User: A leucine flanked by acidic residues sits in a loop of my target, a putative pterin-4-alpha-carbinolamine dehydratase from Piscirickettsiaceae. How does my nanobody meet this site?

Target: MTTEIALKDQSCETIEKGSKAMIIPRIESYLSQMPGWDVPLDYQTLTKTFSFKNYHQTVAFVNAITWVAHKEDHHPEICFGYNECKVILTTHSIKGISQNDFIMAAKIDALLD

Starting nanobody: QVQLVESGGGSVQAGGSLRLSCAASGSVSGIKSMGWFRQAPGKEREGVAALRRDDSTTYYANSVKGRFTVSLDNAKNTVYLQMNSLKPEDTALYYCAARVTSKGTSKHNIFRTYWGQGTQVTVSA

The two are predicted to dock like this:
């Protein structure tokens, strides 16, 4: 794996029609660097659950994610309740995982720095 | 560490069946899921079937749905792949994989995948 610039500092890019999903060795390499993020063995989605003290903090986090998603034009599925927020990332156009999913995951993690 | 040992590969004519087994040993309590992948010469490794340990949820690649069945024996930490109605395009090196929770930084776990050495399946026309 070669990493020139931190994922959180990269920008999501338009995925060309017909592009291939990220191959398994590359996904595994990124996962080793990303605590709490998981990819089920179908390799379709990248997921993490975040926990908070209360509903206010949970909703604030959700709103922060939506702002990042808007700027990057790459939108996770977000499921949340009183004190937990589950984030699900995938790239629908390639029916799998792309660099954009990992970029978003890193930017979402950075919201809690 | 988790070690994975596959068995059950071999040669069979199209339409035939094979049953693969993969026994996990070592630090097996952290295994979240187990599954099967395959790689034909000149191709990238692709997922075939997988099963989550906690709720037995299964996944199948579209190319094998209806023909292959994955199952898990939790007492033996062994995952099986029953392959029926085999086709020449199923010819590949089949790998067992286990997704394992390991301690990460601070309060978060890191999920790692362990791979077996692979077992060859050859389907002749």
């Amino acid at each position: 794996m070669t990493t020139e610039i931190a994922l959180k500092d990269q920008s999501c890019e338009t995925i060309e029609k017909g592009s291939k999903a990220m191959i398994i060795p590359r996904i595994e390499s990124y996962l080793s660097q990303m605590p709490g993020w998981d990819v089920p063995l179908d390799y379709q989605t990248l997921t993490k659950t975040f926990s908070f003290k209360n509903y206010h903090q949970t909703v604030a986090f959700v709103n922060a994610i939506t702002w990042v998603a808007h700027k990057e034009d790459h939108h996770p599925e977000i499921c949340f309740g009183y004190n937990e927020c589950k984030v699900i990332l995938t790239t629908h156009s390639i029916k799998g995982i792309s660099q954009n999913d990992f970029i978003m995951a890193a930017k979402i993690d950075a919201l809690l720095d | 560490q988790v070690q994975l040992v596959e068995s059950g590969g071999g040669s069979v004519q199209a339409g035939g069946s094979l049953r693969l087994s993969c026994a996990a040993s070592g630090s097996v309590s952290g295994i979240k899921s187990m599954g099967w992948f395959r790689q034909a010469p000149g191709k990238e490794r692709e997922g075939v079937a997988a099963l989550r340990r906690d709720d037995s949820t299964t996944y199948y690649a579209n190319s094998v749905k209806g023909r292959f069945t994955v199952s898990l024996d939790n007492a033996k930490n062994t995952v099986y792949l029953q392959m029926n109605s085999l086709k020449p395009e199923d010819t590949a090196l089949y790998y067992c994989a286990a997704r394992v929770t390991s301690k990460g930084t601070s309060k978060h776990n890191i999920f790692r995948t362990y791979w077996g050495q692979g077992t060859q399946v050859t389907v002749s026309a």

Advisor: That leucine, target Leu41, lies against the binder's framework, CDR2 and CDR3, while target Glu28 and Asp38 pair with basic side chains. Numbering is sequential along each chain, not an antibody scheme. Every complex here is modeled, so structures and binding outcomes are predictions rather than measurements.

User: Binder Phe111 in CDR3 rests on target Gly36, Trp37 and Asp38. What does lysine in its place do?

Advisor: Predicted affinity falls. The variant has no reliable binding pose, perhaps because a flexible, charged chain replaces the ring's nonpolar surface poorly, even beside an aspartate.

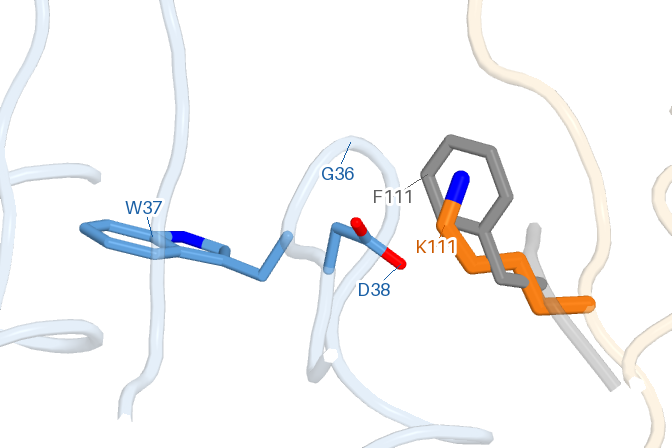
Lysine (orange) in place of binder Phe111 (gray), with target Gly36, Trp37 and Asp38 (blue). Each close-up shows one of several predicted models, with close polar atoms joined by dashes; the text follows the consensus of the predictions, so the two can differ.

User: And leucine in place of Phe111?

Advisor: Predicted affinity holds level, so the starting design remains the baseline. Leucine touches only target Asp38, while binder Arg99 gains a hydrogen bond to target Tyr43 and binder Thr113 settles against target Glu28. Nonpolar bulk seems sufficient without a ring.

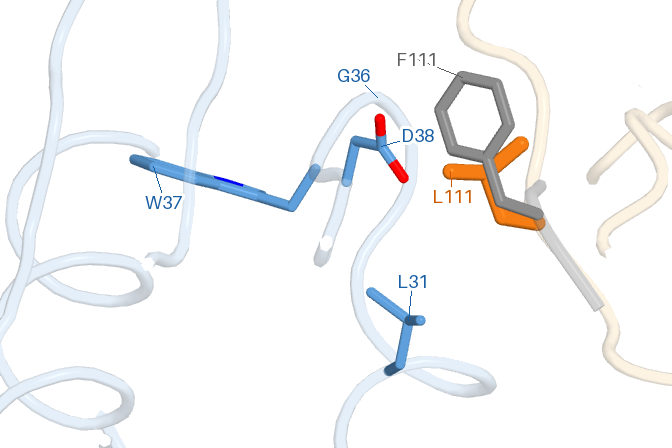
Leucine in place of Phe111, with target Leu31, Gly36, Trp37 and Asp38.

User: What about phenylalanine in place of binder Tyr59, which meets target Asp42 from CDR2?

Advisor: The substitution is computed to be neutral and is not kept. The ring still meets Asp42, suggesting the hydroxyl adds little.

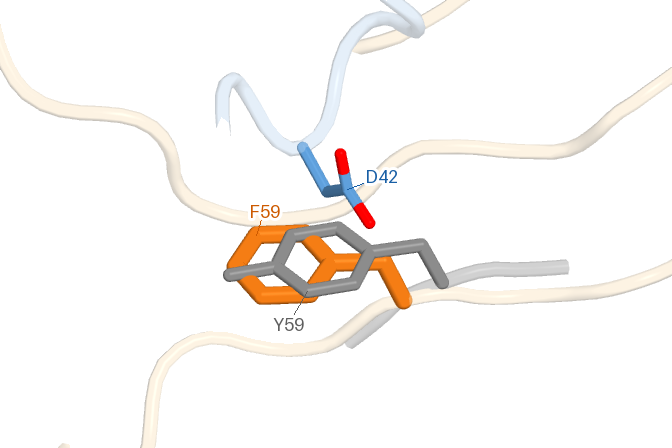
Phenylalanine in place of Tyr59, with target Asp42.

User: Binder Arg99 in CDR3 forms salt bridges with target Glu28 and Asp38, hydrogen-bonds to the Val39 backbone and touches Leu41. What happens with leucine in its place?

Advisor: This is computed to be unfavorable, and no dependable pose emerges. Leucine can supply neither the charge pairing nor the side-chain hydrogen bond, which probably explains the loss.

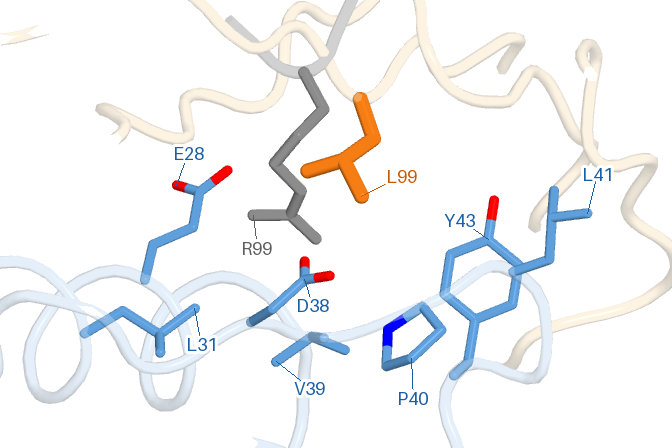
Leucine in place of Arg99, with target Glu28, Asp38, Val39 and Leu41.

User: How about tyrosine in place of Arg99?

Advisor: Predicted affinity falls, with the nanobody's placement uncertain. Bulk and a hydrogen-bonding hydroxyl apparently cannot replace a positive charge between acidic residues.

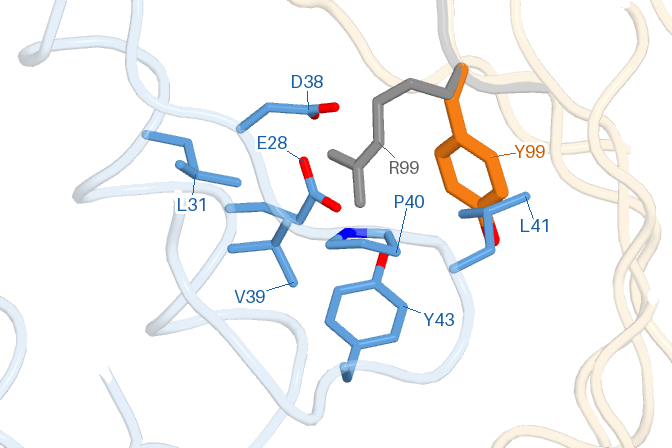
Tyrosine in place of Arg99, overlaid on the baseline pose, with target Glu28, Asp38, Val39 and Leu41.

User: And valine in place of Arg99?

Advisor: It too is computed to be unfavorable, without a trustworthy pose. Short, uncharged valine likely leaves the same acidic patch unsatisfied. Arginine stays.

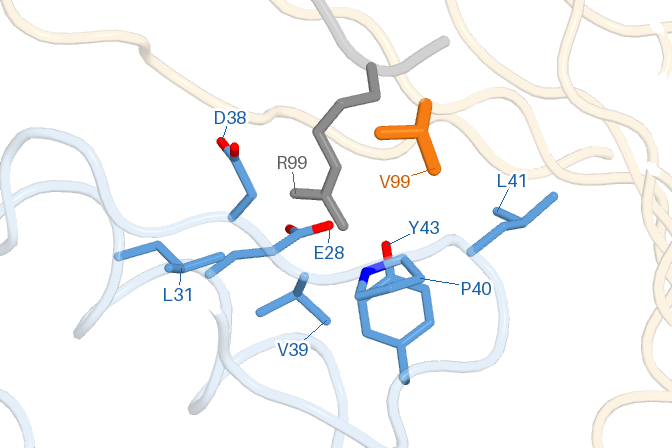
Valine in place of Arg99, with target Glu28, Asp38, Val39 and Leu41.

User: Binder Gly35 in CDR1 only grazes target Leu41. What does tyrosine in its place do?

Advisor: Predicted affinity is about the same, so glycine stays. Tyrosine lies against Leu41, and binder Arg99 and Thr113 gain contacts with target Tyr43 and Glu28, respectively, but binder Phe111 loses target Trp37. These shifts may cancel.

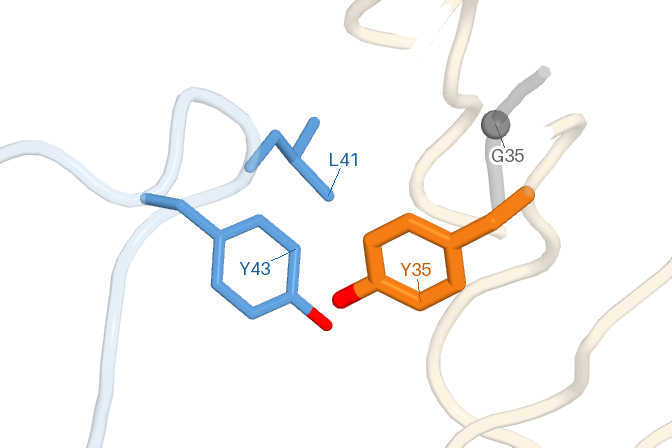
Tyrosine in place of Gly35, with target Leu41 and Tyr43.

User: And serine in place of Gly35?

Advisor: This is also computed to be neutral and is set aside. Serine finds no lasting partner. Binder Tyr59, Arg99 and Thr113 gain contacts while binder Phe37 and Phe111 lose some. The position appears tolerant of different sizes.

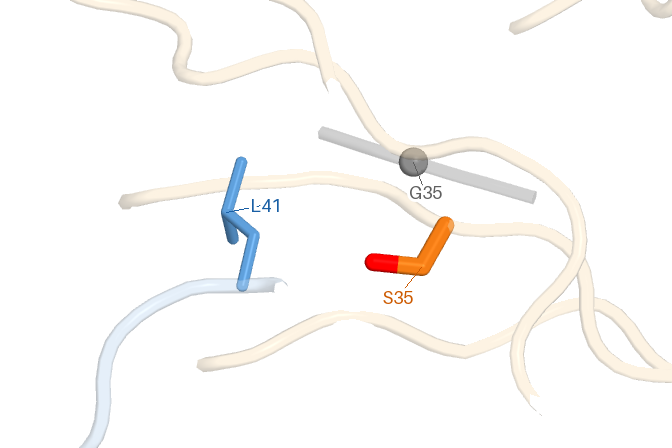
Serine in place of Gly35, with target Leu41.

User: Binder Asn109 in CDR3 shares a backbone hydrogen bond with target Gly36. What about proline in its place?

Advisor: Predicted affinity is essentially unchanged, and the baseline stands. The bond persists, presumably through the binder's carbonyl, since proline has no backbone NH.

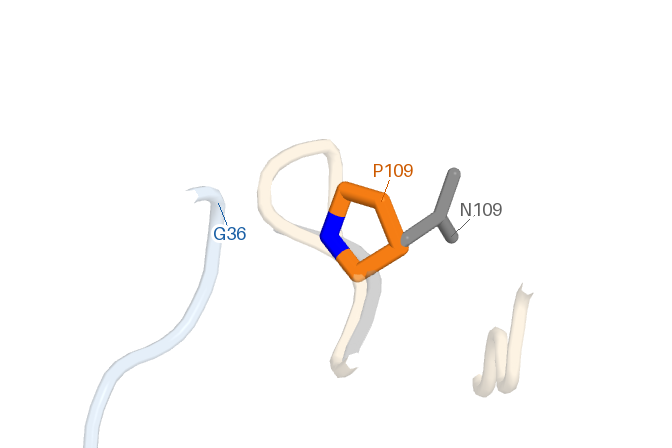
Proline in place of Asn109, with target Gly36.

User: What about proline in place of binder Ala50, which touches target Leu41 from CDR2?

Advisor: The computed effect is neutral, so alanine stays. Proline reaches target Asp42 as well as Leu41, but added contact need not mean added benefit.

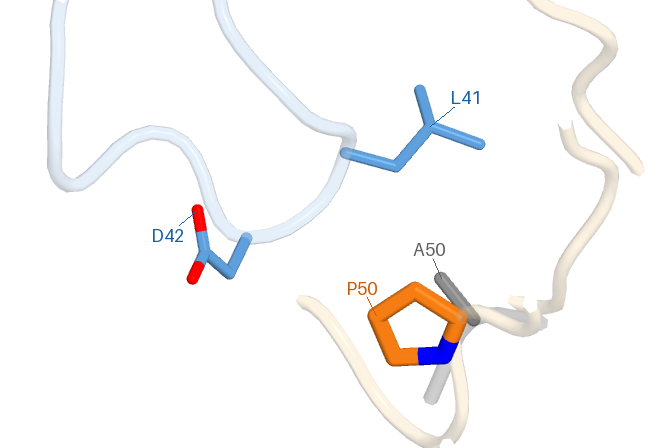
Proline in place of Ala50, with target Leu41 and Asp42.

User: In CDR3, binder His108 rests on target Pro35, and binder Thr113 hydrogen-bonds to target Glu28. How does a variant fare with threonine in place of His108 and leucine in place of Thr113?

Advisor: Predicted affinity rises sharply, and this becomes the baseline. Thr108 keeps the Pro35 contact, and Leu113 lies against Glu28. Binder Ile110 gains target Ser32, while binder Trp115 loses target Ile24. Leucine may cover the glutamate's nonpolar stem and help seat CDR3, but neither substitution can be credited alone.

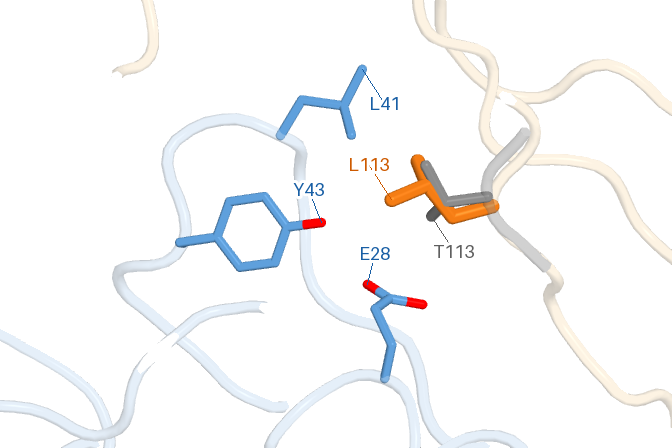
Leucine in place of Thr113, with target Glu28, Leu41 and Tyr43.

User: What about asparagine in place of binder Ser102, a CDR3 residue with no stable target contact, together with valine in place of Leu113, which lies on target Glu28?

Advisor: Predicted affinity falls steeply, and neither is kept. No reliable pose remains. The shorter, beta-branched valine may fit Glu28 poorly, though the asparagine could also be responsible.

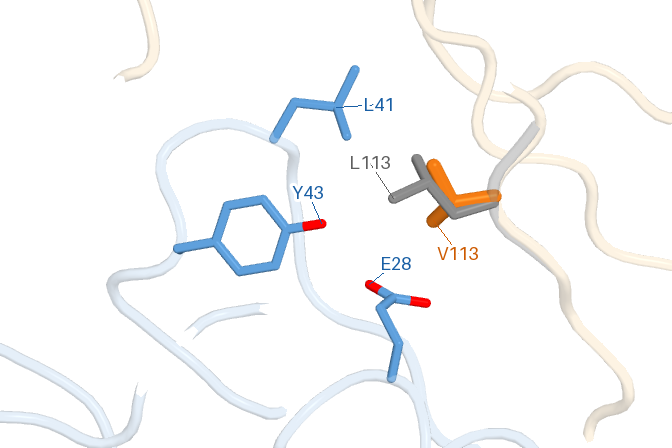
Valine in place of Leu113, overlaid on the baseline pose, with target Glu28, Leu41 and Tyr43.

User: Binder Gly30 in CDR1 has no lasting contact with the target. What does arginine in its place do?

Advisor: It is computed to be favorable and joins the baseline. Arg30 has no steady partner either, and binder Thr108 loses target Pro35, so the contacts do not explain the gain. Longer-range attraction to the acidic site is one possibility.

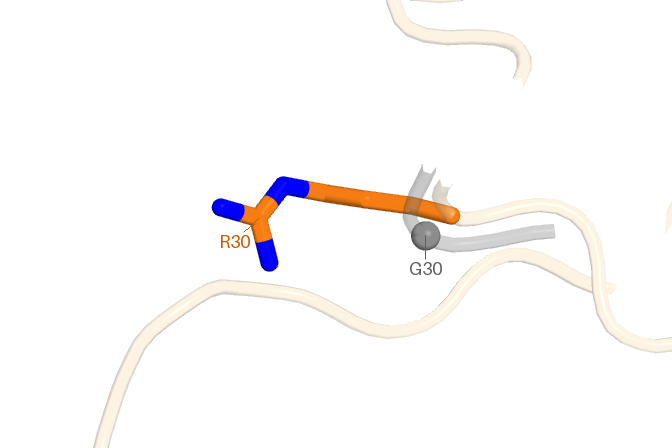
Arginine in place of Gly30, with no target residue near enough to draw.

User: And glycine in place of binder Ser56 in CDR2, which also lacks a steady target partner?

Advisor: Predicted affinity stays level, and serine is retained. Glycine likewise makes no lasting contact, consistent with a position outside the interface.

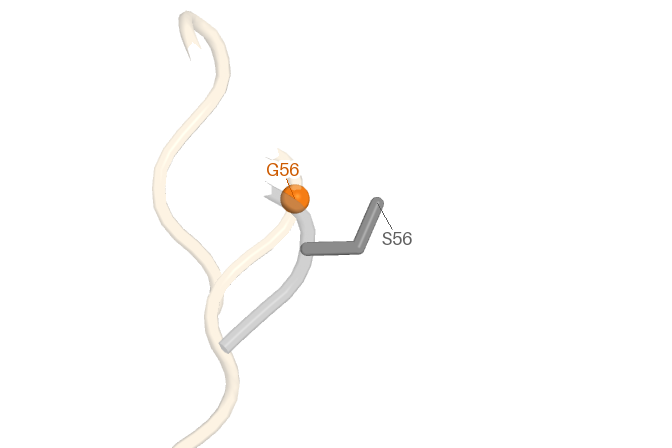
Glycine in place of Ser56, with no target residue near enough to draw.

User: On this baseline, what about proline in place of binder Asn109, whose backbone bonds to target Gly36?

Advisor: This time predicted affinity rises, and proline is carried forward. The backbone bond holds, and binder Thr108 regains target Pro35. Since the same substitution is neutral in the starting design, proline may stiffen a loop shape that helps only alongside the intervening changes.

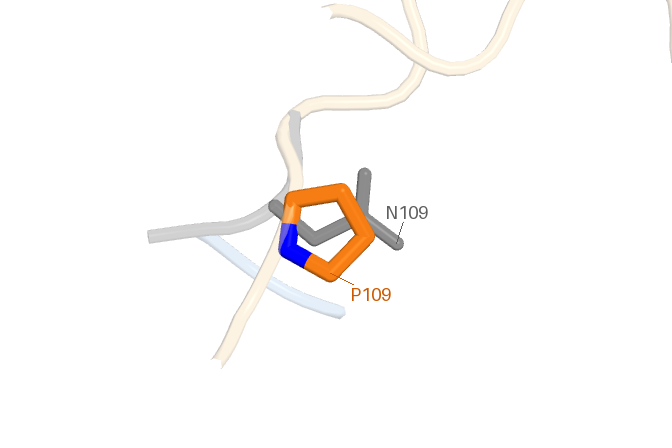
Proline in place of Asn109, with no target residue drawn.

User: Binder Ile110 in CDR3 nestles against target Ser32, Met34 and Pro35. What happens with glutamine in its place?

Advisor: The variant is computed to be unfavorable, so isoleucine stays. Glutamine trades that packing for a hydrogen bond to the backbone of target Leu31, and binder Arg99 loses its bond to target Tyr43. The polar contact probably cannot repay the lost nonpolar fit.

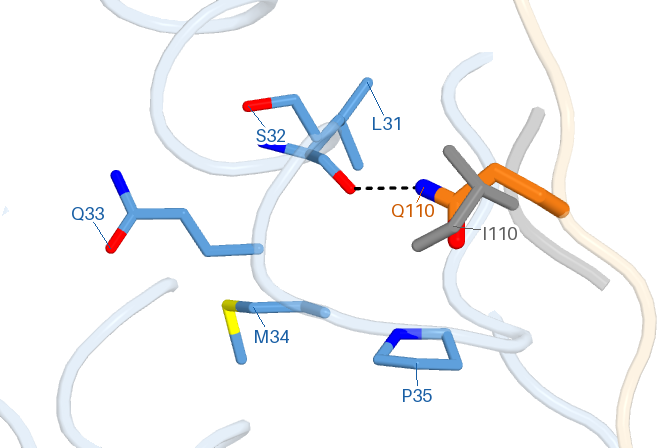
Glutamine in place of Ile110, with target Leu31, Ser32, Met34 and Pro35.

User: Which design is best overall?

Advisor: The one with arginine in place of Gly30, threonine in place of His108, proline in place of Asn109 and leucine in place of Thr113. Its predicted affinity is far above the starting design's, and its interface is modeled with confidence.

Final nanobody: QVQLVESGGGSVQAGGSLRLSCAASGSVSRIKSMGWFRQAPGKEREGVAALRRDDSTTYYANSVKGRFTVSLDNAKNTVYLQMNSLKPEDTALYYCAARVTSKGTSKTPIFRLYWGQGTQVTVSA

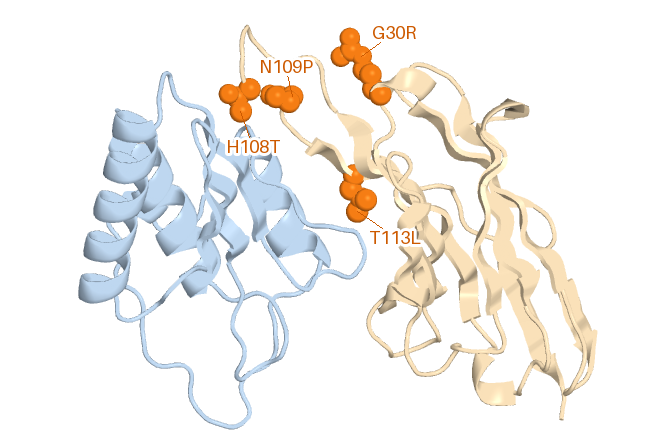
The final complex, with the target pale blue, the binder pale orange and the substituted side chains as orange spheres.

User: What does this target want from a binder?

Advisor: The predictions favor positive charge at the acidic patch, with nonpolar packing around it. Binder Arg99 bridges target Glu28 and Asp38, and binder Lys32 also pairs with Asp38. Binder Phe37 covers target Ile24, Leu41 and Tyr43, although no variant tests Lys32 or Phe37.

Along CDR3, they favor isoleucine at 110 against target Ser32, Met34 and Pro35, and phenylalanine or leucine at 111. They also favor Thr108 and Leu113 together and, in the later baseline, Pro109 with its backbone bond to target Gly36. Arg30 helps without steady contact, while the substitutions tried at binder positions 35, 50, 56 and 59 make little difference.

They argue against uncharged replacements for Arg99, lysine at 111, glutamine at 110, and valine at 113 combined with asparagine at 102.